A lone tryptophan sits in a loop at one end of a long, otherwise helical binding site. The site belongs to our target, a Streptococcus protein listed as cingulin, and facing it is a 68-residue minibinder with two helices. All the structures and binding effects described here are computed, not measured.

Target sequence: MIDTKKLQELDQEYDQNLRNIYRNREQLEDDFHLFMARTDSLKESVYQATLGQGWELPQEAHAHLYNMDDNKDTFISEFNEYMEKLEEKEIDLRRVYNDRVDELYQKAKQNEAKKG

Starting binder: MSRREREEKAIEEIKERAKRAPERIRREGSSDPETINKLLATAYIIKKSQYSLGELYRRSWEEMIERL

In silico complex, binder last:
């Protein structure tokens, strides 16, 4: 007979770990969207200072805007990298959980064989 | 105060500074070297602020992964 108390403990541990992964994913997604929005807002501030007043944007200001776009591209790549790390952790958590559950069933099976 | 709230306050301070500088430059002389230099300094500060924000998030993400 399977140890139902240990199975319940494994289920609770697994659920807690998954909730932690989901919370971290939400934080990462919130940070990403906030950074993208703040980048757009900061670039708009440069344009409002110049074009909104009828001035041409100086070439050196263009360089700063280009650098911000490059940094945004890098940030996107890093975001995807960390999202992948969270997915890999989730997959690993499921594998470990399934292995531990299987061990409980194998133990129960062995105990039945010893009785017989 | 949360990390997110500190970030938001820092960003708002930067936006406020940027707004004040451009208003001084308005129509006072688009070819005036001093006015152009102040605009360029403002654009540079805005860029550095975006860089600092990105670094703040990256550090937070590194710490998050280490806790896994």
């Amino acid at each position: 007979m399977i140890d139902t108390k240990k199975l319940q403990e494994l289920d609770q541990e697994y659920d807690q770990n998954l909730r932690n992964i989901y919370r971290n994913r939400e934080q990462l997604e919130d940070d990403f969207h906030l950074f993208m929005a703040r980048t757009d807002s900061l670039k708009e501030s440069v344009y409002q200072a110049t074009l909104g007043q009828g001035w041409e944007l100086p070439q050196e200001a263009h360089a700063h805007l280009y650098n911000m776009d490059d940094n945004k591209d890098t940030f996107i790549s890093e975001f995807n990298e960390y999202m992948e790390k969270l997915e890999e952790k989730e997959i690993d958590l499921r594998r470990v959980y399934n292995d531990r559950v299987d061990e409980l069933y194998q133990k129960a099976k062995q105990n039945e064989a010893k009785k017989g | 105060m949360s990390r997110r709230e500190r970030e938001e306050k820092a960003i708002e301070e930067i936006k406020e500074r940027a707004k004040r500088a451009p208003e001084r430059i308005r129509r006072e002389g688009s070819s005036d070297p001093e006015t152009i230099n102040k605009l360029l300094a403002t654009a540079y500060i805005i860029k550095k602020s975006q860089y600092s924000l990105g670094e703040l998030y990256r550090r937070s993400w590194e710490e998050m992964i280490e806790r896994l």

The binder's second helix supplies most of the initial interface. Each mutant is made from the running best and compared with it, beginning with this starting design.

S31Q leaves the binder's predicted potency about where it was. Ser31, in the binder's loop, has no steady contact with the target, and the longer glutamine only grazes that tryptophan, target Trp55. The serine stays.

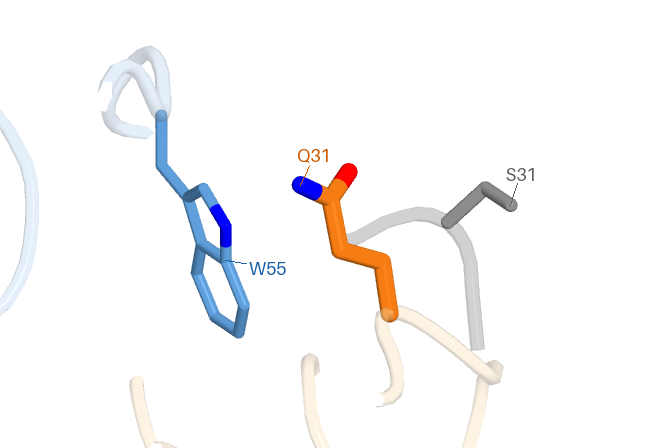
S31Q beside target Trp55, with the old binder overlaid on the new pose, the old side chain gray, the new one orange and the target residue blue. These views use one predicted model apiece and draw its polar contacts as dashes; the text counts only contacts that most of the models share.

The W61F mutant is predicted to lower affinity sharply. Binder Trp61, on the second helix, nestles among target Leu28, Phe75, Glu78, Phe79 and Tyr82 and hydrogen-bonds to Asp31. Phenylalanine is smaller and lacks the ring NH for that bond. Either difference could matter, but the mutant yields no reliable bound structure to inspect.

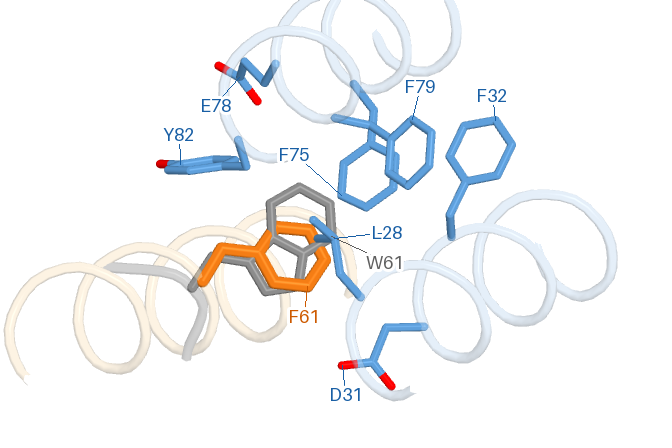
W61F among target Leu28, Asp31, Phe75, Phe79 and Tyr82.

With Q50N, the complex is likely looser than with the running best. Binder Gln50 reaches from the middle of the second helix to hydrogen-bond with target Thr39, Asn71 and the backbone of Met68, while resting against Phe35 and Leu42. Asparagine, one carbon shorter, keeps the side-chain bonds but loses the backbone bond and the packing against Phe35 and Leu42. The shorter reach seems to outweigh new polar contacts elsewhere.

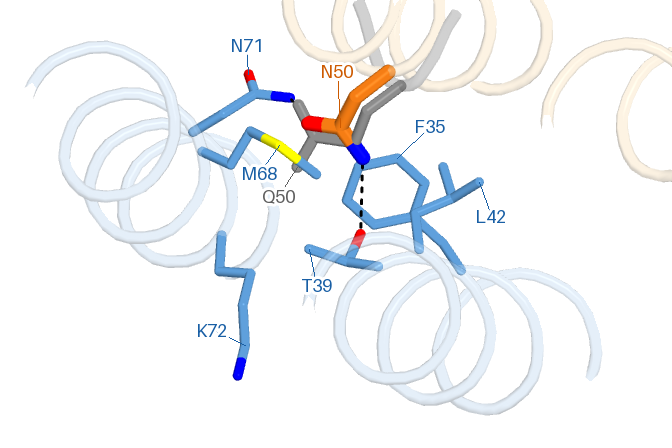
Q50N with target Phe35, Thr39, Leu42, Met68 and Asn71.

After W61I, predicted affinity for the target is far lower. Isoleucine is hydrophobic, but it offers neither a broad ring to the target's aromatic cluster nor a hydrogen bond to its Asp31. Again the binder cannot be placed with confidence. Together with W61F, this suggests that a greasy side chain alone is not enough here.

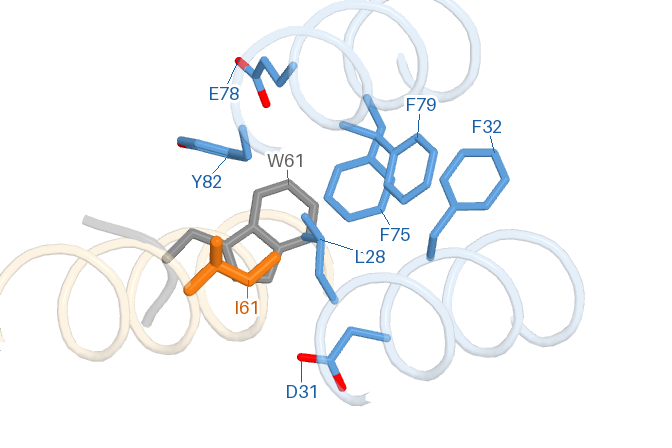
W61I among target Leu28, Asp31, Phe75, Phe79 and Tyr82.

With R27A, modelled binding holds steady. Neither arginine nor alanine at this spot on the binder's first helix keeps in contact with the target, so there is probably little to lose.

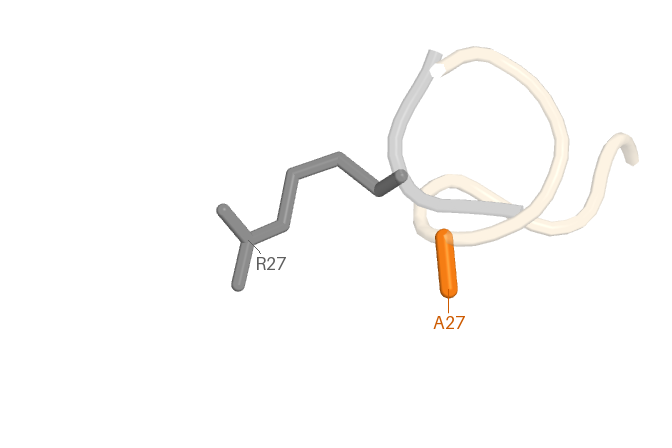
R27A with the old binder overlaid on the new pose and no target residue near enough to draw.

M64F makes the binder less potent in the prediction. Binder Met64, near the end of the second helix, touches target Asn24, and phenylalanine extends that contact to Gln27 and Leu28. Further contacts appear elsewhere, so the contacts do not explain the decline, though a rigid ring may fit less comfortably than a flexible chain. The starting design remains the running best.

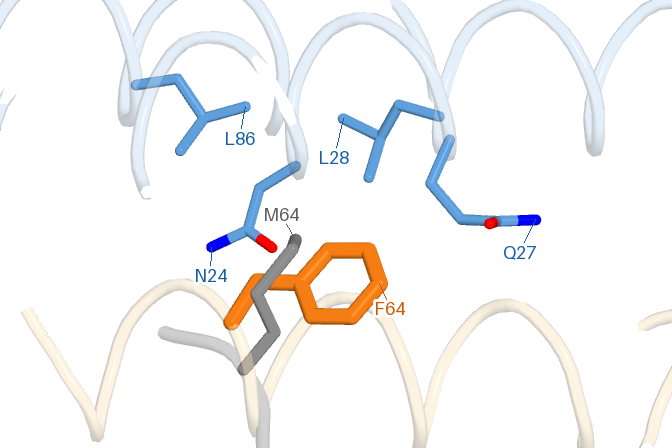
M64F with target Asn24, Gln27, Leu28 and Leu86.

The K15E mutant is predicted to enhance affinity greatly. Lys15, on the binder's first helix, has no steady partner, whereas glutamate forms a salt bridge with target Arg38 and lies against Leu42. Reversing the charge plausibly turns repulsion into attraction. Binder Lys19 also engages target Ser41 and Leu42, and binder Arg26 meets target Gln48, while some contacts in and near the target's loop fall away. This mutant becomes the running best.

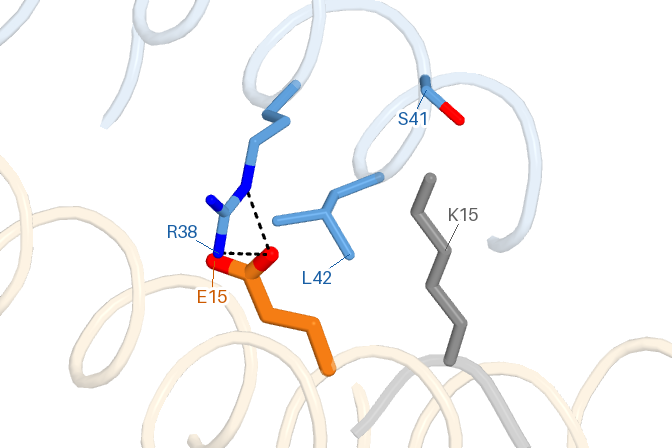
K15E with target Arg38, Ser41 and Leu42.

Adding P22L gives a complex that is likely tighter still. Binder Pro22 touches only target Ser45, but leucine spreads across Ser45, Val46 and Ala49. These small side chains leave room for a larger hydrophobic partner, and removing proline may also steady the first helix. Neighbouring contacts shift, with binder Ile25 moving from target Ala49 to Trp55. The running best now carries K15E/P22L.

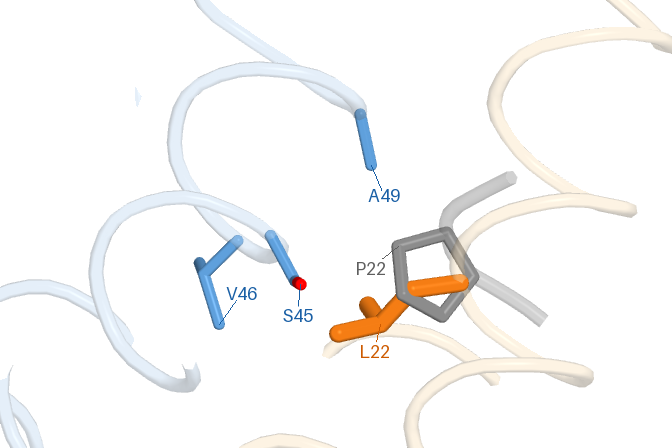
P22L with target Ser45, Val46 and Ala49.

After Y57M, computed affinity is about the same. Binder Tyr57 lies against target Asp31, Phe35 and Phe75, and methionine covers those residues plus Leu34. A flexible hydrophobic chain can apparently stand in for the ring, but with no clear gain, tyrosine stays.

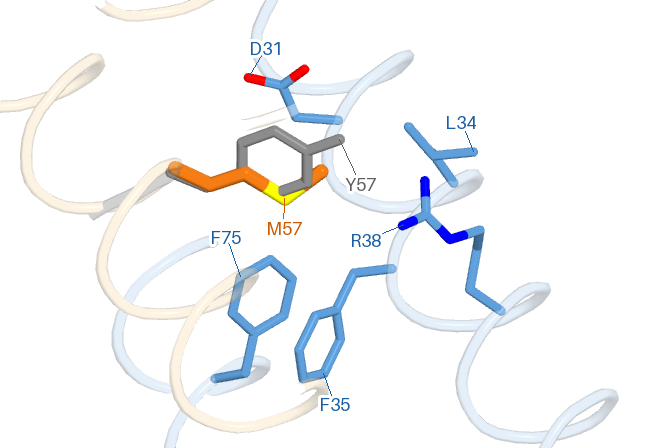
Y57M with target Asp31, Leu34, Phe35 and Phe75.

With R26T, predicted binding stays level with the running best. Binder Arg26 stretches along target Gln48, Ala49 and Gln53, while the short threonine reaches only Gln53. The arginine's extra reach seems to be worth little.

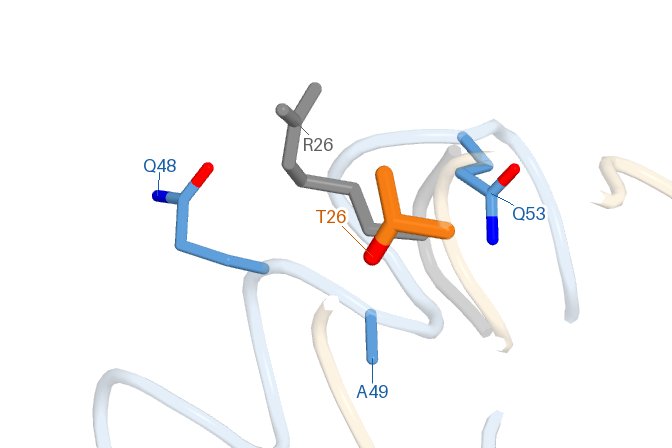
R26T with target Gln48, Ala49 and Gln53.

E62L is expected to make the binder neither more nor less potent. Binder Glu62 leans on target Tyr82 and hydrogen-bonds to it, whereas leucine just brushes it. The bond appears dispensable, perhaps because water competes for the same polar groups.

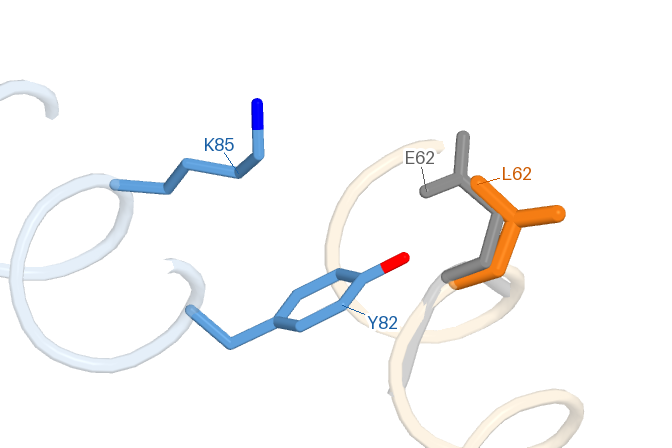
E62L with target Tyr82 and Lys85.

The Y51K mutant is predicted to preserve affinity. Binder Tyr51 rests against target Asn71, and lysine does likewise, suggesting that this contact needs no aromatic ring.

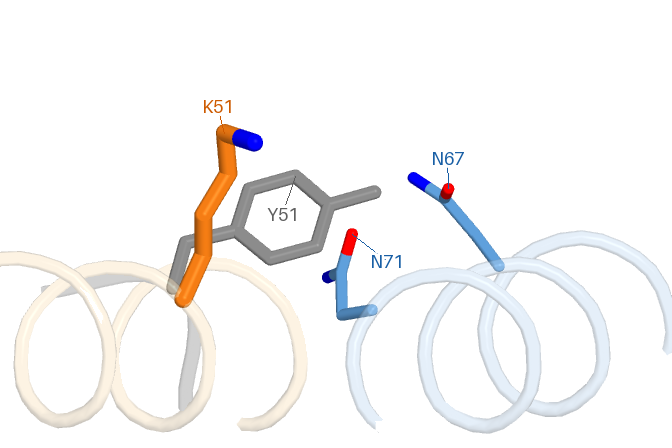
Y51K with target Asn67 and Asn71.

The complex bearing Y51R is likely about as tight as with the running best. Arginine makes only glancing contact with target Asn71, so even the tyrosine's closer packing appears to contribute little.

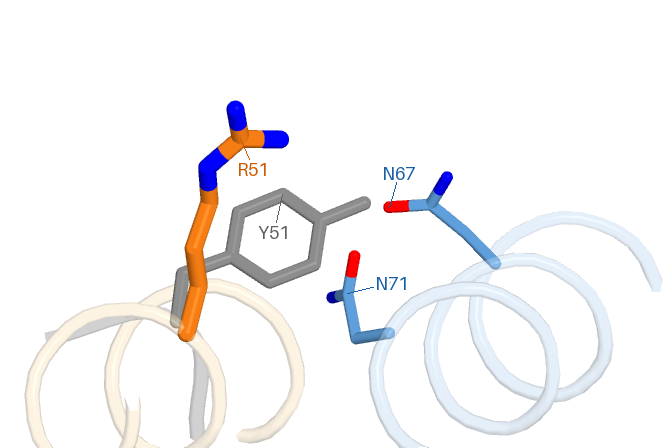
Y51R with target Asn67 and Asn71.

After M64Q, modelled affinity is essentially unchanged. In the running best, binder Met64 lies against target Asn24, Gln27 and Leu28, which glutamine merely skims. Set beside M64F, this hints that a slender, flexible chain suits the spot better than a bulky ring, although the two mutations are made in different backgrounds.

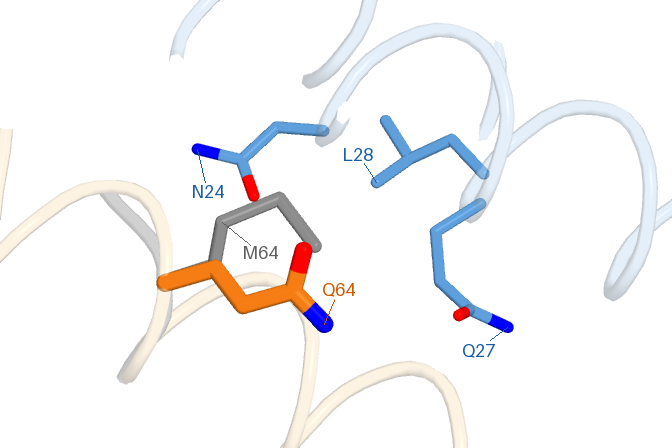
M64Q with target Asn24, Gln27 and Leu28.

With Q50N, now on top of K15E/P22L, predicted binding holds steady. Asparagine again keeps the hydrogen bonds to target Thr39 and Asn71 and loses the one to the Met68 backbone. This time it stays against target Phe35, and the glutamine has no Leu42 contact to give up. That, or added support from the binder's first helix, may explain why a previously costly mutation is tolerated.

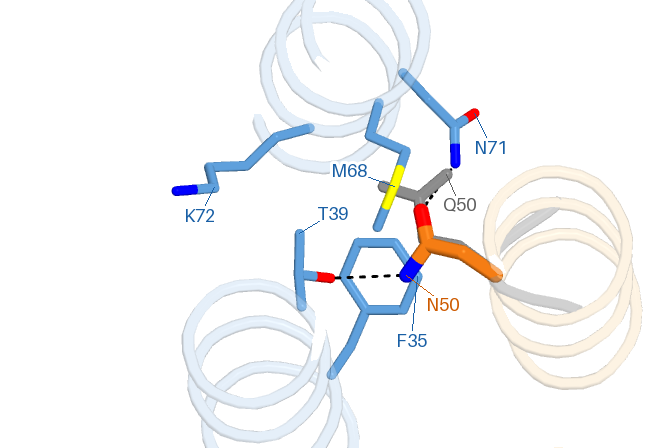
Q50N with target Phe35, Thr39, Met68 and Asn71.

Y51L leaves predicted potency much as it is. Leucine takes over the tyrosine's contact with target Asn71, so aromatic, positively charged and aliphatic side chains all seem acceptable here.

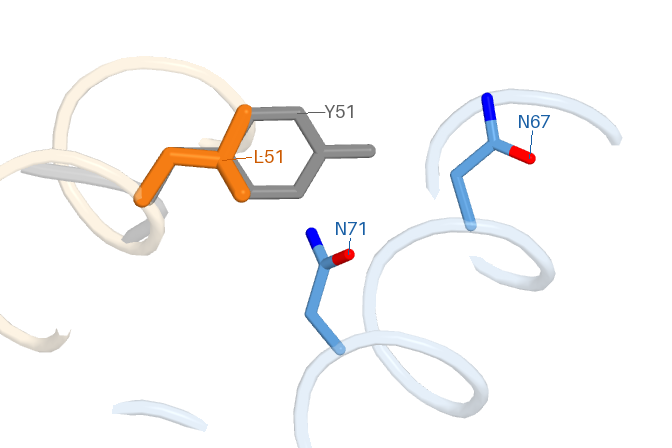
Y51L with target Asn67 and Asn71.

The I25V mutant is computed to retain about the same affinity. Binder Ile25 sits against target Trp55, and valine, one carbon smaller, still reaches the ring. Either branched side chain seems sufficient, and isoleucine stays.

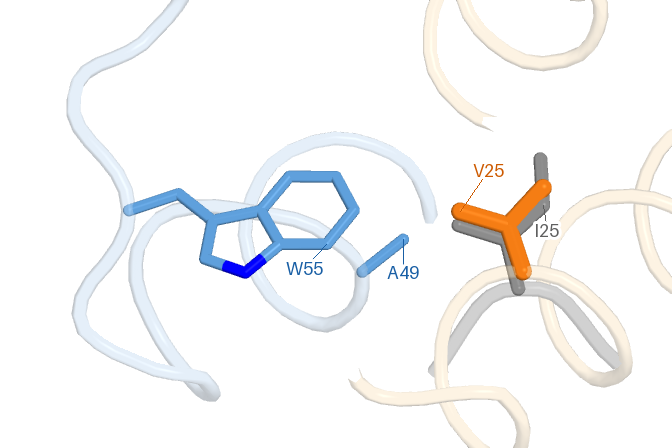
I25V with target Ala49 and Trp55.

The best design overall is K15E/P22L, which is predicted to bind far better than the start.

Its sequence: MSRREREEKAIEEIEERAKRALERIRREGSSDPETINKLLATAYIIKKSQYSLGELYRRSWEEMIERL

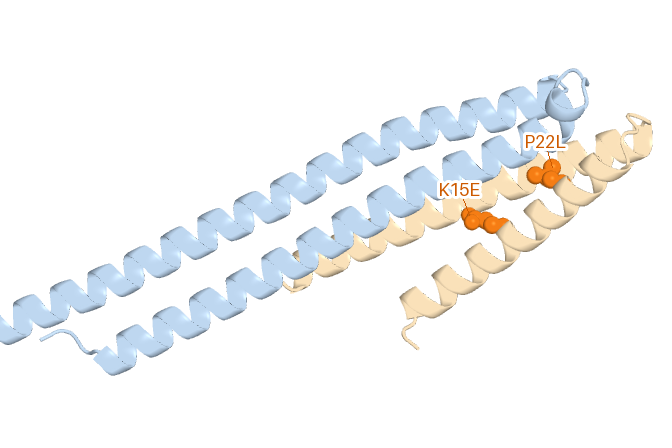
The whole final complex, with the target pale blue, the binder pale orange and the mutated binder side chains Glu15 and Leu22 as orange spheres.

The predictions favor a binder that engages this target with both helices. On the first, they favor an acidic side chain at position 15, opposite target Arg38, and a hydrophobic, helix-friendly leucine at 22, over target Ser45, Val46 and Ala49. On the second, they favor tryptophan at 61, which can both fill the target's aromatic cluster and hydrogen-bond to its Asp31. Glutamine is the safer amide at binder position 50, facing target Thr39 and Asn71, since asparagine matches it only in the improved background.

Binder positions 25 and 57 accept the other hydrophobic side chains tried, and 26, 27, 31, 51 and 62 tolerate quite different chemistry, at least one mutation at a time. What the predictions discourage is lysine at 15, proline at 22, a bulky ring in place of a flexible chain at 64 and, especially, a smaller hydrophobic substitute for the binder's Trp61.